Biochemist: The target is a thioesterase from Neisseria, paired with a 65-residue minibinder.

Target sequence: MRRIIVAVPDDILFATQMAVQIGDINYGRHLANDAVLRLCHETRMRWLKQQDWSELDAGGAGLIMADSAVQYLAQAHHGDDLRIDMGAADVGKSGFTLLYHLIREPDEKSIARVQTRMVCFDYAAQRVCRLPEPLKAVLEAV

Starting binder: GEDDEDFEFEVTLPRDQAYLLQKLLMAITLMYEVDDDNDMVIRITRLDLNPFAKIVKFKIIIRFR

Folding the sequences together gives this model.
Amino acid sequence: MRRIIVAVPDDILFATQMAVQIGDINYGRHLANDAVLRLCHETRMRWLKQQDWSELDAGGAGLIMADSAVQYLAQAHHGDDLRIDMGAADVGKSGFTLLYHLIREPDEKSIARVQTRMVCFDYAAQRVCRLPEPLKAVLEAV
Amino acid sequence: GEDDEDFEFEVTLPRDQAYLLQKLLMAITLMYEVDDDNDMVIRITRLDLNPFAKIVKFKIIIRFR
Repeated sequence: MRRIIVAVPDDILFATQMAVQIGDINYGRHLANDAVLRLCHETRMRWLKQQDWSELDAGGAGLIMADSAVQYLAQAHHGDDLRIDMGAADVGKSGFTLLYHLIREPDEKSIARVQTRMVCFDYAAQRVCRLPEPLKAVLEAV
Repeated sequence: GEDDEDFEFEVTLPRDQAYLLQKLLMAITLMYEVDDDNDMVIRITRLDLNPFAKIVKFKIIIRFR
């Protein structure tokens, strides 16, 4: 089996900052590993909201997640400030990949790399659909 | 590297159980300590993209270094 390595985004589509909250902390007083995906989900939602979109309607189509990969690189603790850089990759006919890089500030330690494969879905027709042009334009605007 | 351990398995479960399993899998990774010399990768791939399916099938890959 080929080793899985998660890429960092080349071009930053959106960036945001979040403090590690006590609800993100596990029994061992570290950022819970499942919190990483939750922070990436919040990042994606903030990006969508910037366009007045949601996961049910992102420029004319819903988004579903077909694939996720998380590479856990270092621990973070309550009160750490994280920057999350998000970019797009592999923009196709019906889907695209979002890449996330979680970075602790001020030391800029790489905490985790995440990718999620997003697929456009028409909830009314109940099928996968093409990227709407407004979404494609945002993903390709660098 | 070459001494990495990869685990791969397919899961077919009712949707509620699949969600619970994914949450449990993420919690189990809390027992593995990551640092500059050690990392962990978890990948979950849906094998059927029907969001209304009552039974979901997905592949899980876990790598430790």

Where does the binder sit?

Structural biologist: Its second strand pairs with the target strand running from Ala66 to Tyr72. Its helix lies by target Asn33 and Asp34, a loop reaches target Phe121, and its third strand faces the target's N-terminus. All the structures and effects here are computed predictions about the interface, not measurements. Each mutant is compared with its parent, the best design so far.

Biochemist: What does M26E do?

Structural biologist: It is predicted to boost binding and is carried forward. In the helix, Met26 rests against target Asp34, whereas glutamate contacts target Asn26 and Ala32. A polar side chain may suit these surroundings enough to offset the like charge of Asp34.

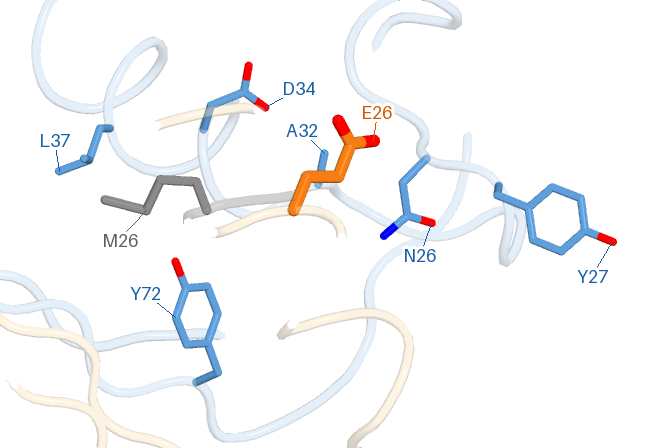
M26E near target Asn26, Ala32 and Asp34, with the old side chain gray, the new one orange and target residues blue. The close-ups each come from a single predicted structure, whose polar contacts are dashed; only those that persist from model to model count as bonds in the text.

Biochemist: And I44K, in the second strand?

Structural biologist: Predicted binding diminishes sharply. Ile44 makes a backbone hydrogen bond with target Ser68, but the mutant cannot be placed reliably. Lysine may bring a charge into a sheltered part of the strand pairing.

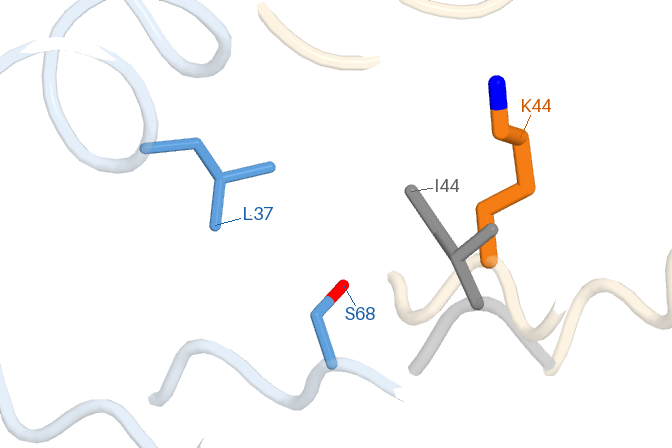
I44K overlaid on the parent's pose, with target Leu37 and Ser68.

Biochemist: What about D35N?

Structural biologist: Binding is predicted to stay about level, so the parent stands. Either loop residue only grazes target Leu73, suggesting that this charge matters little. Target Met1 trades its contact with binder Ile61 for one with binder Asp6.

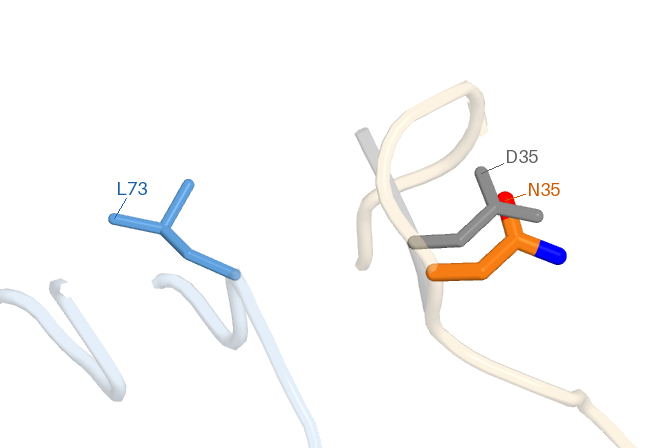
D35N beside target Leu73.

Biochemist: How does T45I fare?

Structural biologist: It is predicted to diminish binding. Thr45, in the second strand, hydrogen-bonds to target Asp67. Isoleucine has no hydroxyl and merely leans on that carboxylate, probably a poor exchange. Binder Ile61 also loses touch with target Met1.

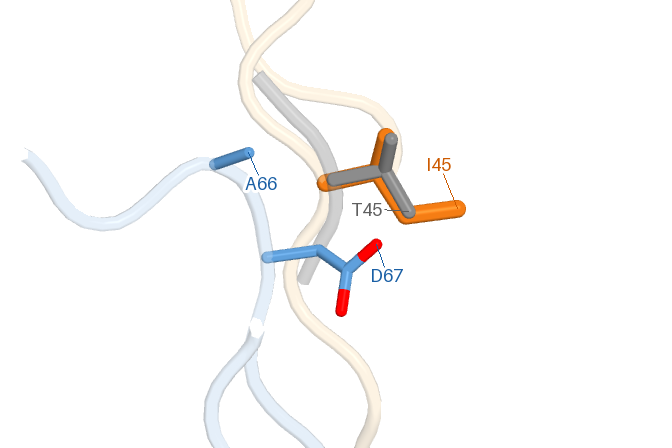
T45I with target Ala66 and Asp67.

Biochemist: And E33V?

Structural biologist: Predicted binding is essentially unchanged, and Glu33 stays. Both side chains just brush target Gln75, so this loop position seems peripheral.

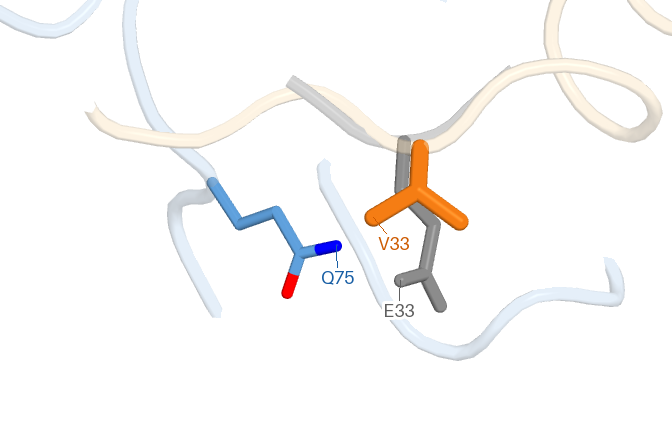
E33V beside target Gln75.

Biochemist: What happens with P51F?

Structural biologist: This mutation is predicted to diminish binding greatly. Pro51 nestles against target Phe121 and Tyr123, while the mutant has no dependable bound arrangement. The loop may need proline's compact, rigid ring to fit those aromatics.

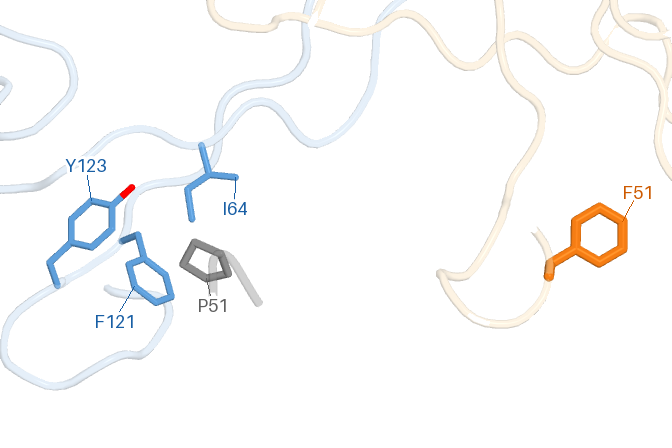
P51F overlaid on the parent's pose, with target Ile64, Phe121 and Tyr123.

Biochemist: And R63E, in the third strand?

Structural biologist: A large boost in binding is predicted, making this the new parent. Arg63 hydrogen-bonds to the backbone of target Arg2 but lies against target Arg3. Glutamate contacts target Arg3 and Ile4, plausibly replacing repulsion with attraction. Binder Arg65 also gains a hydrogen bond to the Ile4 backbone, while binder Ile61 leaves target Met1.

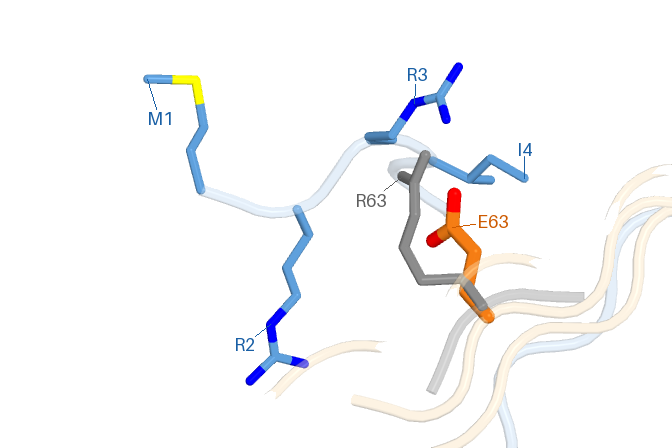
R63E with target Met1, Arg2, Arg3 and Ile4.

Biochemist: What does P51K+I61M give?

Structural biologist: The pair is predicted to diminish binding severely. In the parent, Pro51 meets target Phe121 and Tyr123, and third-strand Ile61 meets target Ile4. The mutant's placement is uncertain. Losing proline is a reasonable suspect given P51F, though methionine could contribute.

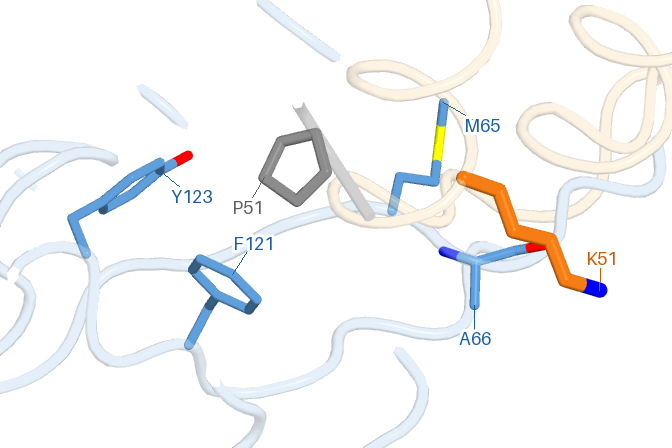
P51K overlaid on the parent's pose, near target Phe121 and Tyr123.

Biochemist: How about D39E?

Structural biologist: Modelled binding diminishes steeply. Both acids, in the second strand, hydrogen-bond to target Gln71 and touch target Leu73, and binder Val34 even adds a backbone hydrogen bond to target Gln75. The contacts don't explain why one extra methylene costs so much.

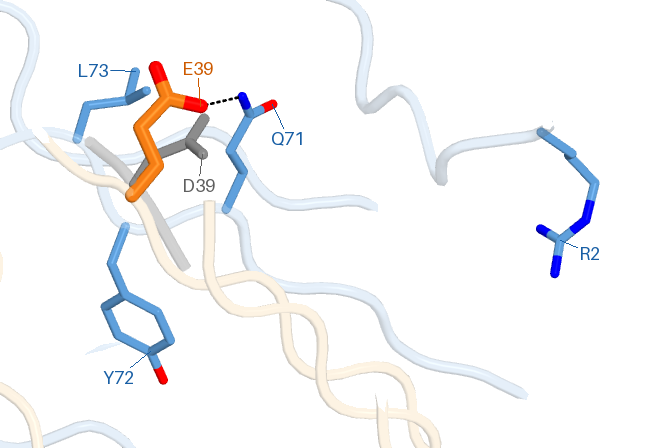
D39E with target Gln71 and Leu73.

Biochemist: And R46V+R65N?

Structural biologist: Together they are predicted to diminish binding greatly. Val46 preserves the second strand's backbone bond and packing with target Ala66. Asn65 hydrogen-bonds to target Arg3, replacing arginine's bond to the target's Ile4 backbone, and binder Glu26 loses target Ala32. Neither mutation can be blamed alone.

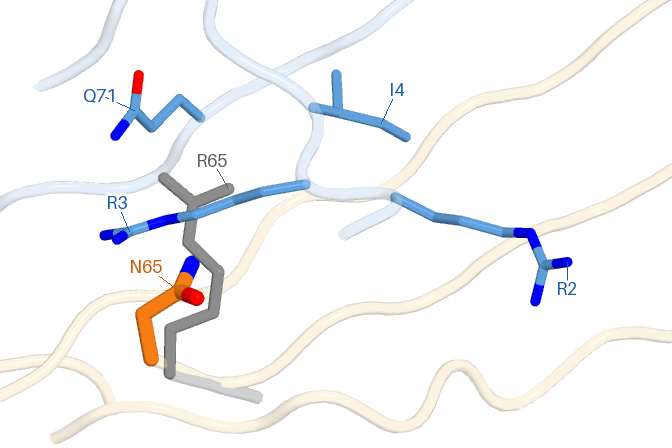
R65N with target Arg2, Arg3 and Ile4.

Biochemist: What does R43E do?

Structural biologist: Binding is predicted to diminish drastically. From the second strand, Arg43 forms a salt bridge with target Asp67 and lies across target Ile4 and Ala69. No trustworthy pose emerges with glutamate, which would presumably repel Asp67.

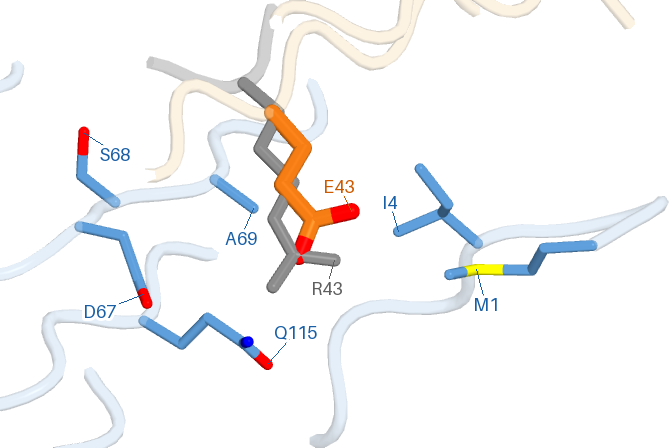
R43E overlaid on the parent's pose, with target Ile4, Asp67 and Ala69.

Biochemist: And D6V+L30D?

Structural biologist: This pair is predicted to boost binding, and both mutations join the parent. In the first strand, Asp6 has no steady partner, whereas valine meets target Met1. On the helix, Leu30 skims target Asn26 and Gly28, and aspartate skims only Asn26. The new hydrophobic contact may help, but neither mutation is examined alone.

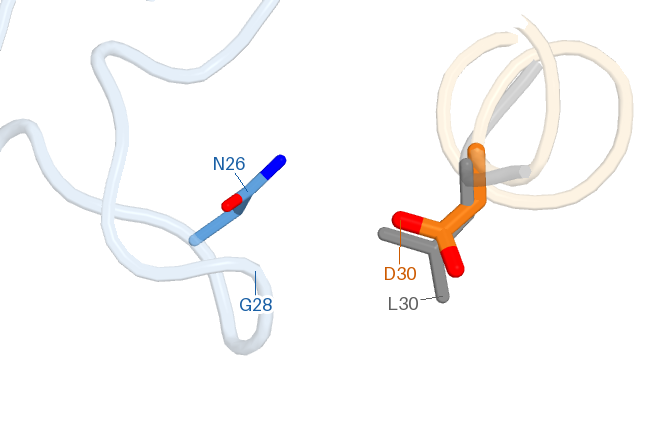
L30D near target Asn26 and Gly28.

Biochemist: What comes of R43K+E63G?

Structural biologist: Greatly diminished binding is the prediction. Lys43 still touches target Ile4 and Ala69 but lacks the salt bridge to target Asp67, and Gly63 gives up glutamate's contacts with target Arg3 and Ile4. Binder Thr45 and Arg65 lose their hydrogen bonds to the target too. Either mutation, or both, could be responsible.

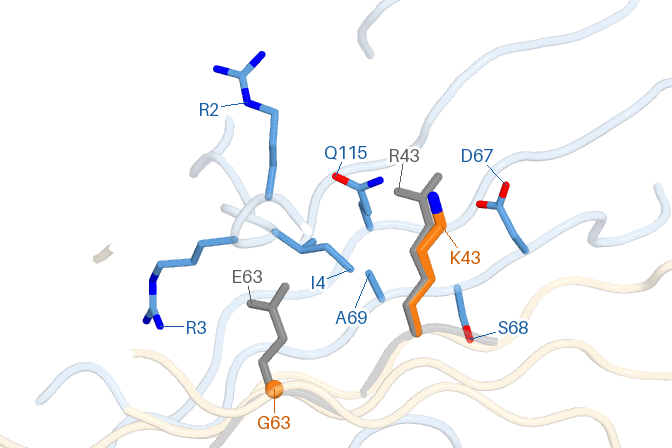
R43K+E63G with target Arg3, Ile4, Asp67 and Ala69.

Biochemist: And E63K?

Structural biologist: It is predicted to diminish binding. Glu63 contacts target Arg3 and Ile4 and hydrogen-bonds to the latter's backbone, while lysine hardly reaches Arg3. Binder Arg43 and Ile61 also come away from Ile4. As with the original arginine, positive charge seems ill suited here.

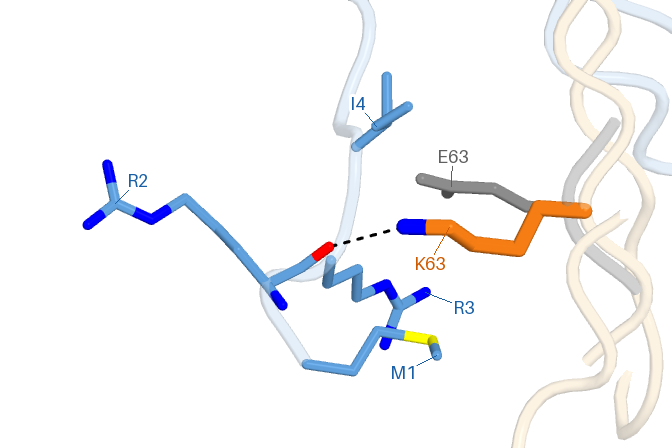
E63K beside target Arg3 and Ile4.

Biochemist: How does Q22H+R65N compare?

Structural biologist: Predicted binding diminishes. On the helix, histidine contacts target Asp34 as Gln22 does. Asn65 loses arginine's hydrogen bond to the target's Ile4 backbone and scarcely meets target Arg3. That points toward the shorter side chain at position 65, without clearing histidine.

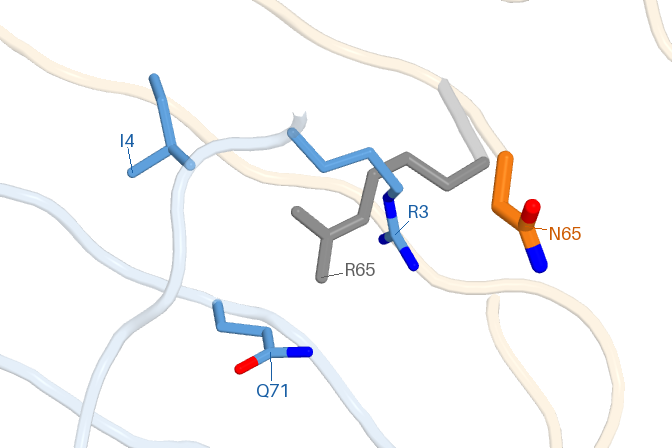
R65N near target Arg3, Ile4 and Gln71.

Biochemist: What about I42R+I44Y?

Structural biologist: These are predicted to diminish binding heavily. The two isoleucines make backbone bonds with target Val70 and Ser68, and Ile42 rests on target Tyr72. The mutant finds no convincing position. Isoleucine favors strands, and larger, more polar replacements may disrupt the pairing.

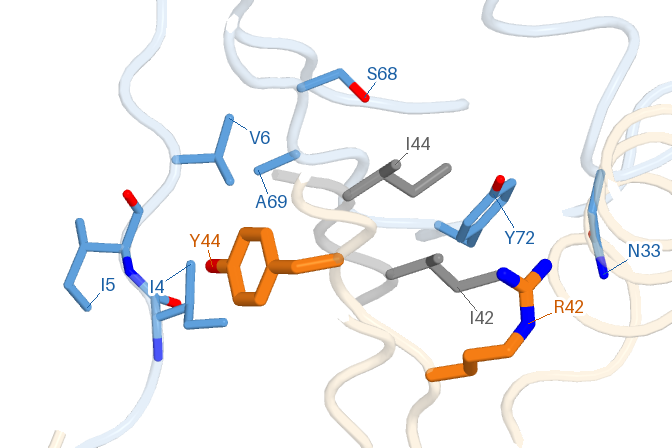
I42R+I44Y overlaid on the parent's pose, with target Ser68, Ala69 and Tyr72.

Biochemist: And F52W+E63D?

Structural biologist: The combination is expected to diminish binding. In the loop, tryptophan retains Phe52's contacts with target Phe121, Tyr123 and Gln126. Asp63 forms a salt bridge with target Arg3 but loses target Ile4. Elsewhere, binder Pro51 gains target Ile64, and binder Arg46 loses its packing against target Ala66. Glutamate's reach may matter, although tryptophan's effect cannot be separated.

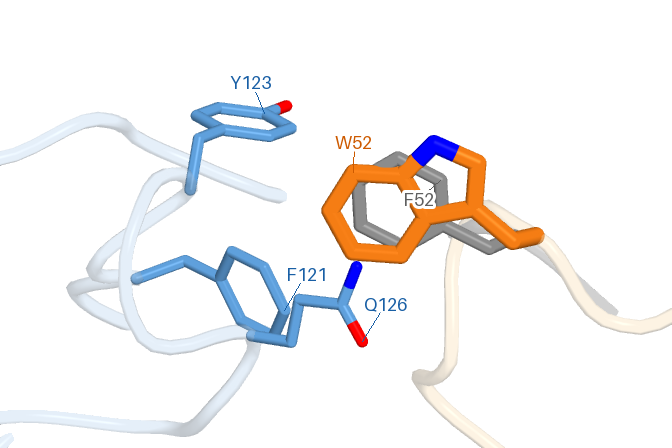
F52W with target Phe121, Tyr123 and Gln126.

Biochemist: What does R65E do?

Structural biologist: It is predicted to diminish binding. Arg65 hydrogen-bonds to the target's Ile4 backbone despite sitting near positive target Arg3. Glutamate exchanges that bond for a salt bridge with Arg3, but binder Asp4 loses its own bridge there, and binder Glu26 loses packing against target Asn33. The two acids at positions 4 and 65 may compete for one partner.

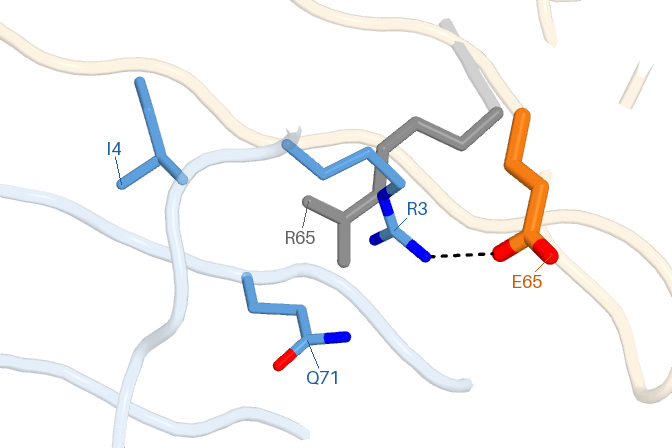
R65E with target Arg3, Ile4 and Gln71.

Biochemist: And E33H+V41M?

Structural biologist: Diminished binding is predicted. Binder position 33 still only brushes target Gln75. In the second strand, Val41 touches target Ile4 and Gln71, while methionine keeps only Ile4. Since E33V is about neutral, V41M seems the likelier cause, though it isn't isolated.

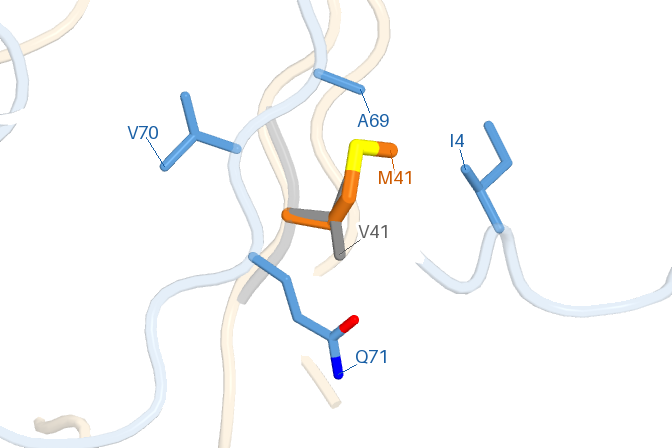
V41M near target Ile4 and Gln71.

Biochemist: Which design comes out best overall?

Structural biologist: The one carrying D6V+M26E+L30D+R63E. These mutations together are predicted to boost binding greatly over the start, and the interface is modelled with confidence.

Its sequence: GEDDEVFEFEVTLPRDQAYLLQKLLEAITDMYEVDDDNDMVIRITRLDLNPFAKIVKFKIIIEFR

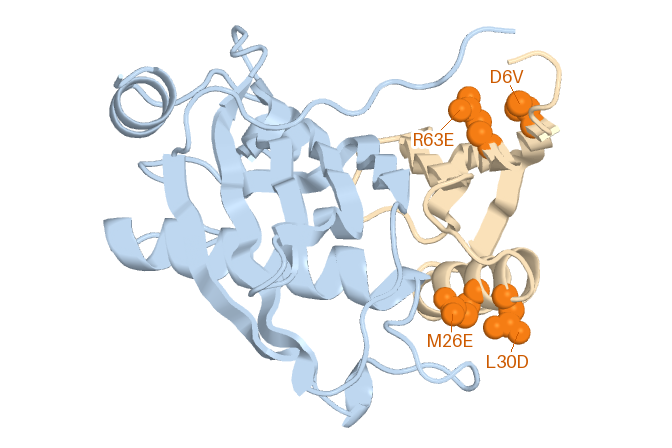
The whole final complex, with the target pale blue, the binder pale orange and the D6V+M26E+L30D+R63E side chains as orange spheres.

Biochemist: So what does this target want from a binder?

Structural biologist: The predictions favor a strand paired along target Ala66 to Tyr72, with branched hydrophobic residues at binder positions 41, 42 and 44. Its polar side chains appear closely matched: Asp39 to target Gln71, and Arg43 and Thr45 to target Asp67. Beyond the strand, binder Pro51 and Phe52 cover the aromatic patch at target Phe121 and Tyr123.

Facing the target's basic N-terminus, they favor binder Glu63, with Arg65 reaching the target's Ile4 backbone. On the helix, Glu26 is preferred to methionine. Binder Val6 and Asp30 are supported only as a pair, while loop positions 33 and 35 appear to allow some freedom.

Biochemist: And what should a binder avoid?

Structural biologist: The predictions disfavor positive charge at binder positions 44 and 63, glutamate at 39, 43 or 65, isoleucine in place of Thr45, and replacing Pro51. They also argue for judging each salt bridge with its neighbors, because a new one can come at the expense of contacts already in place.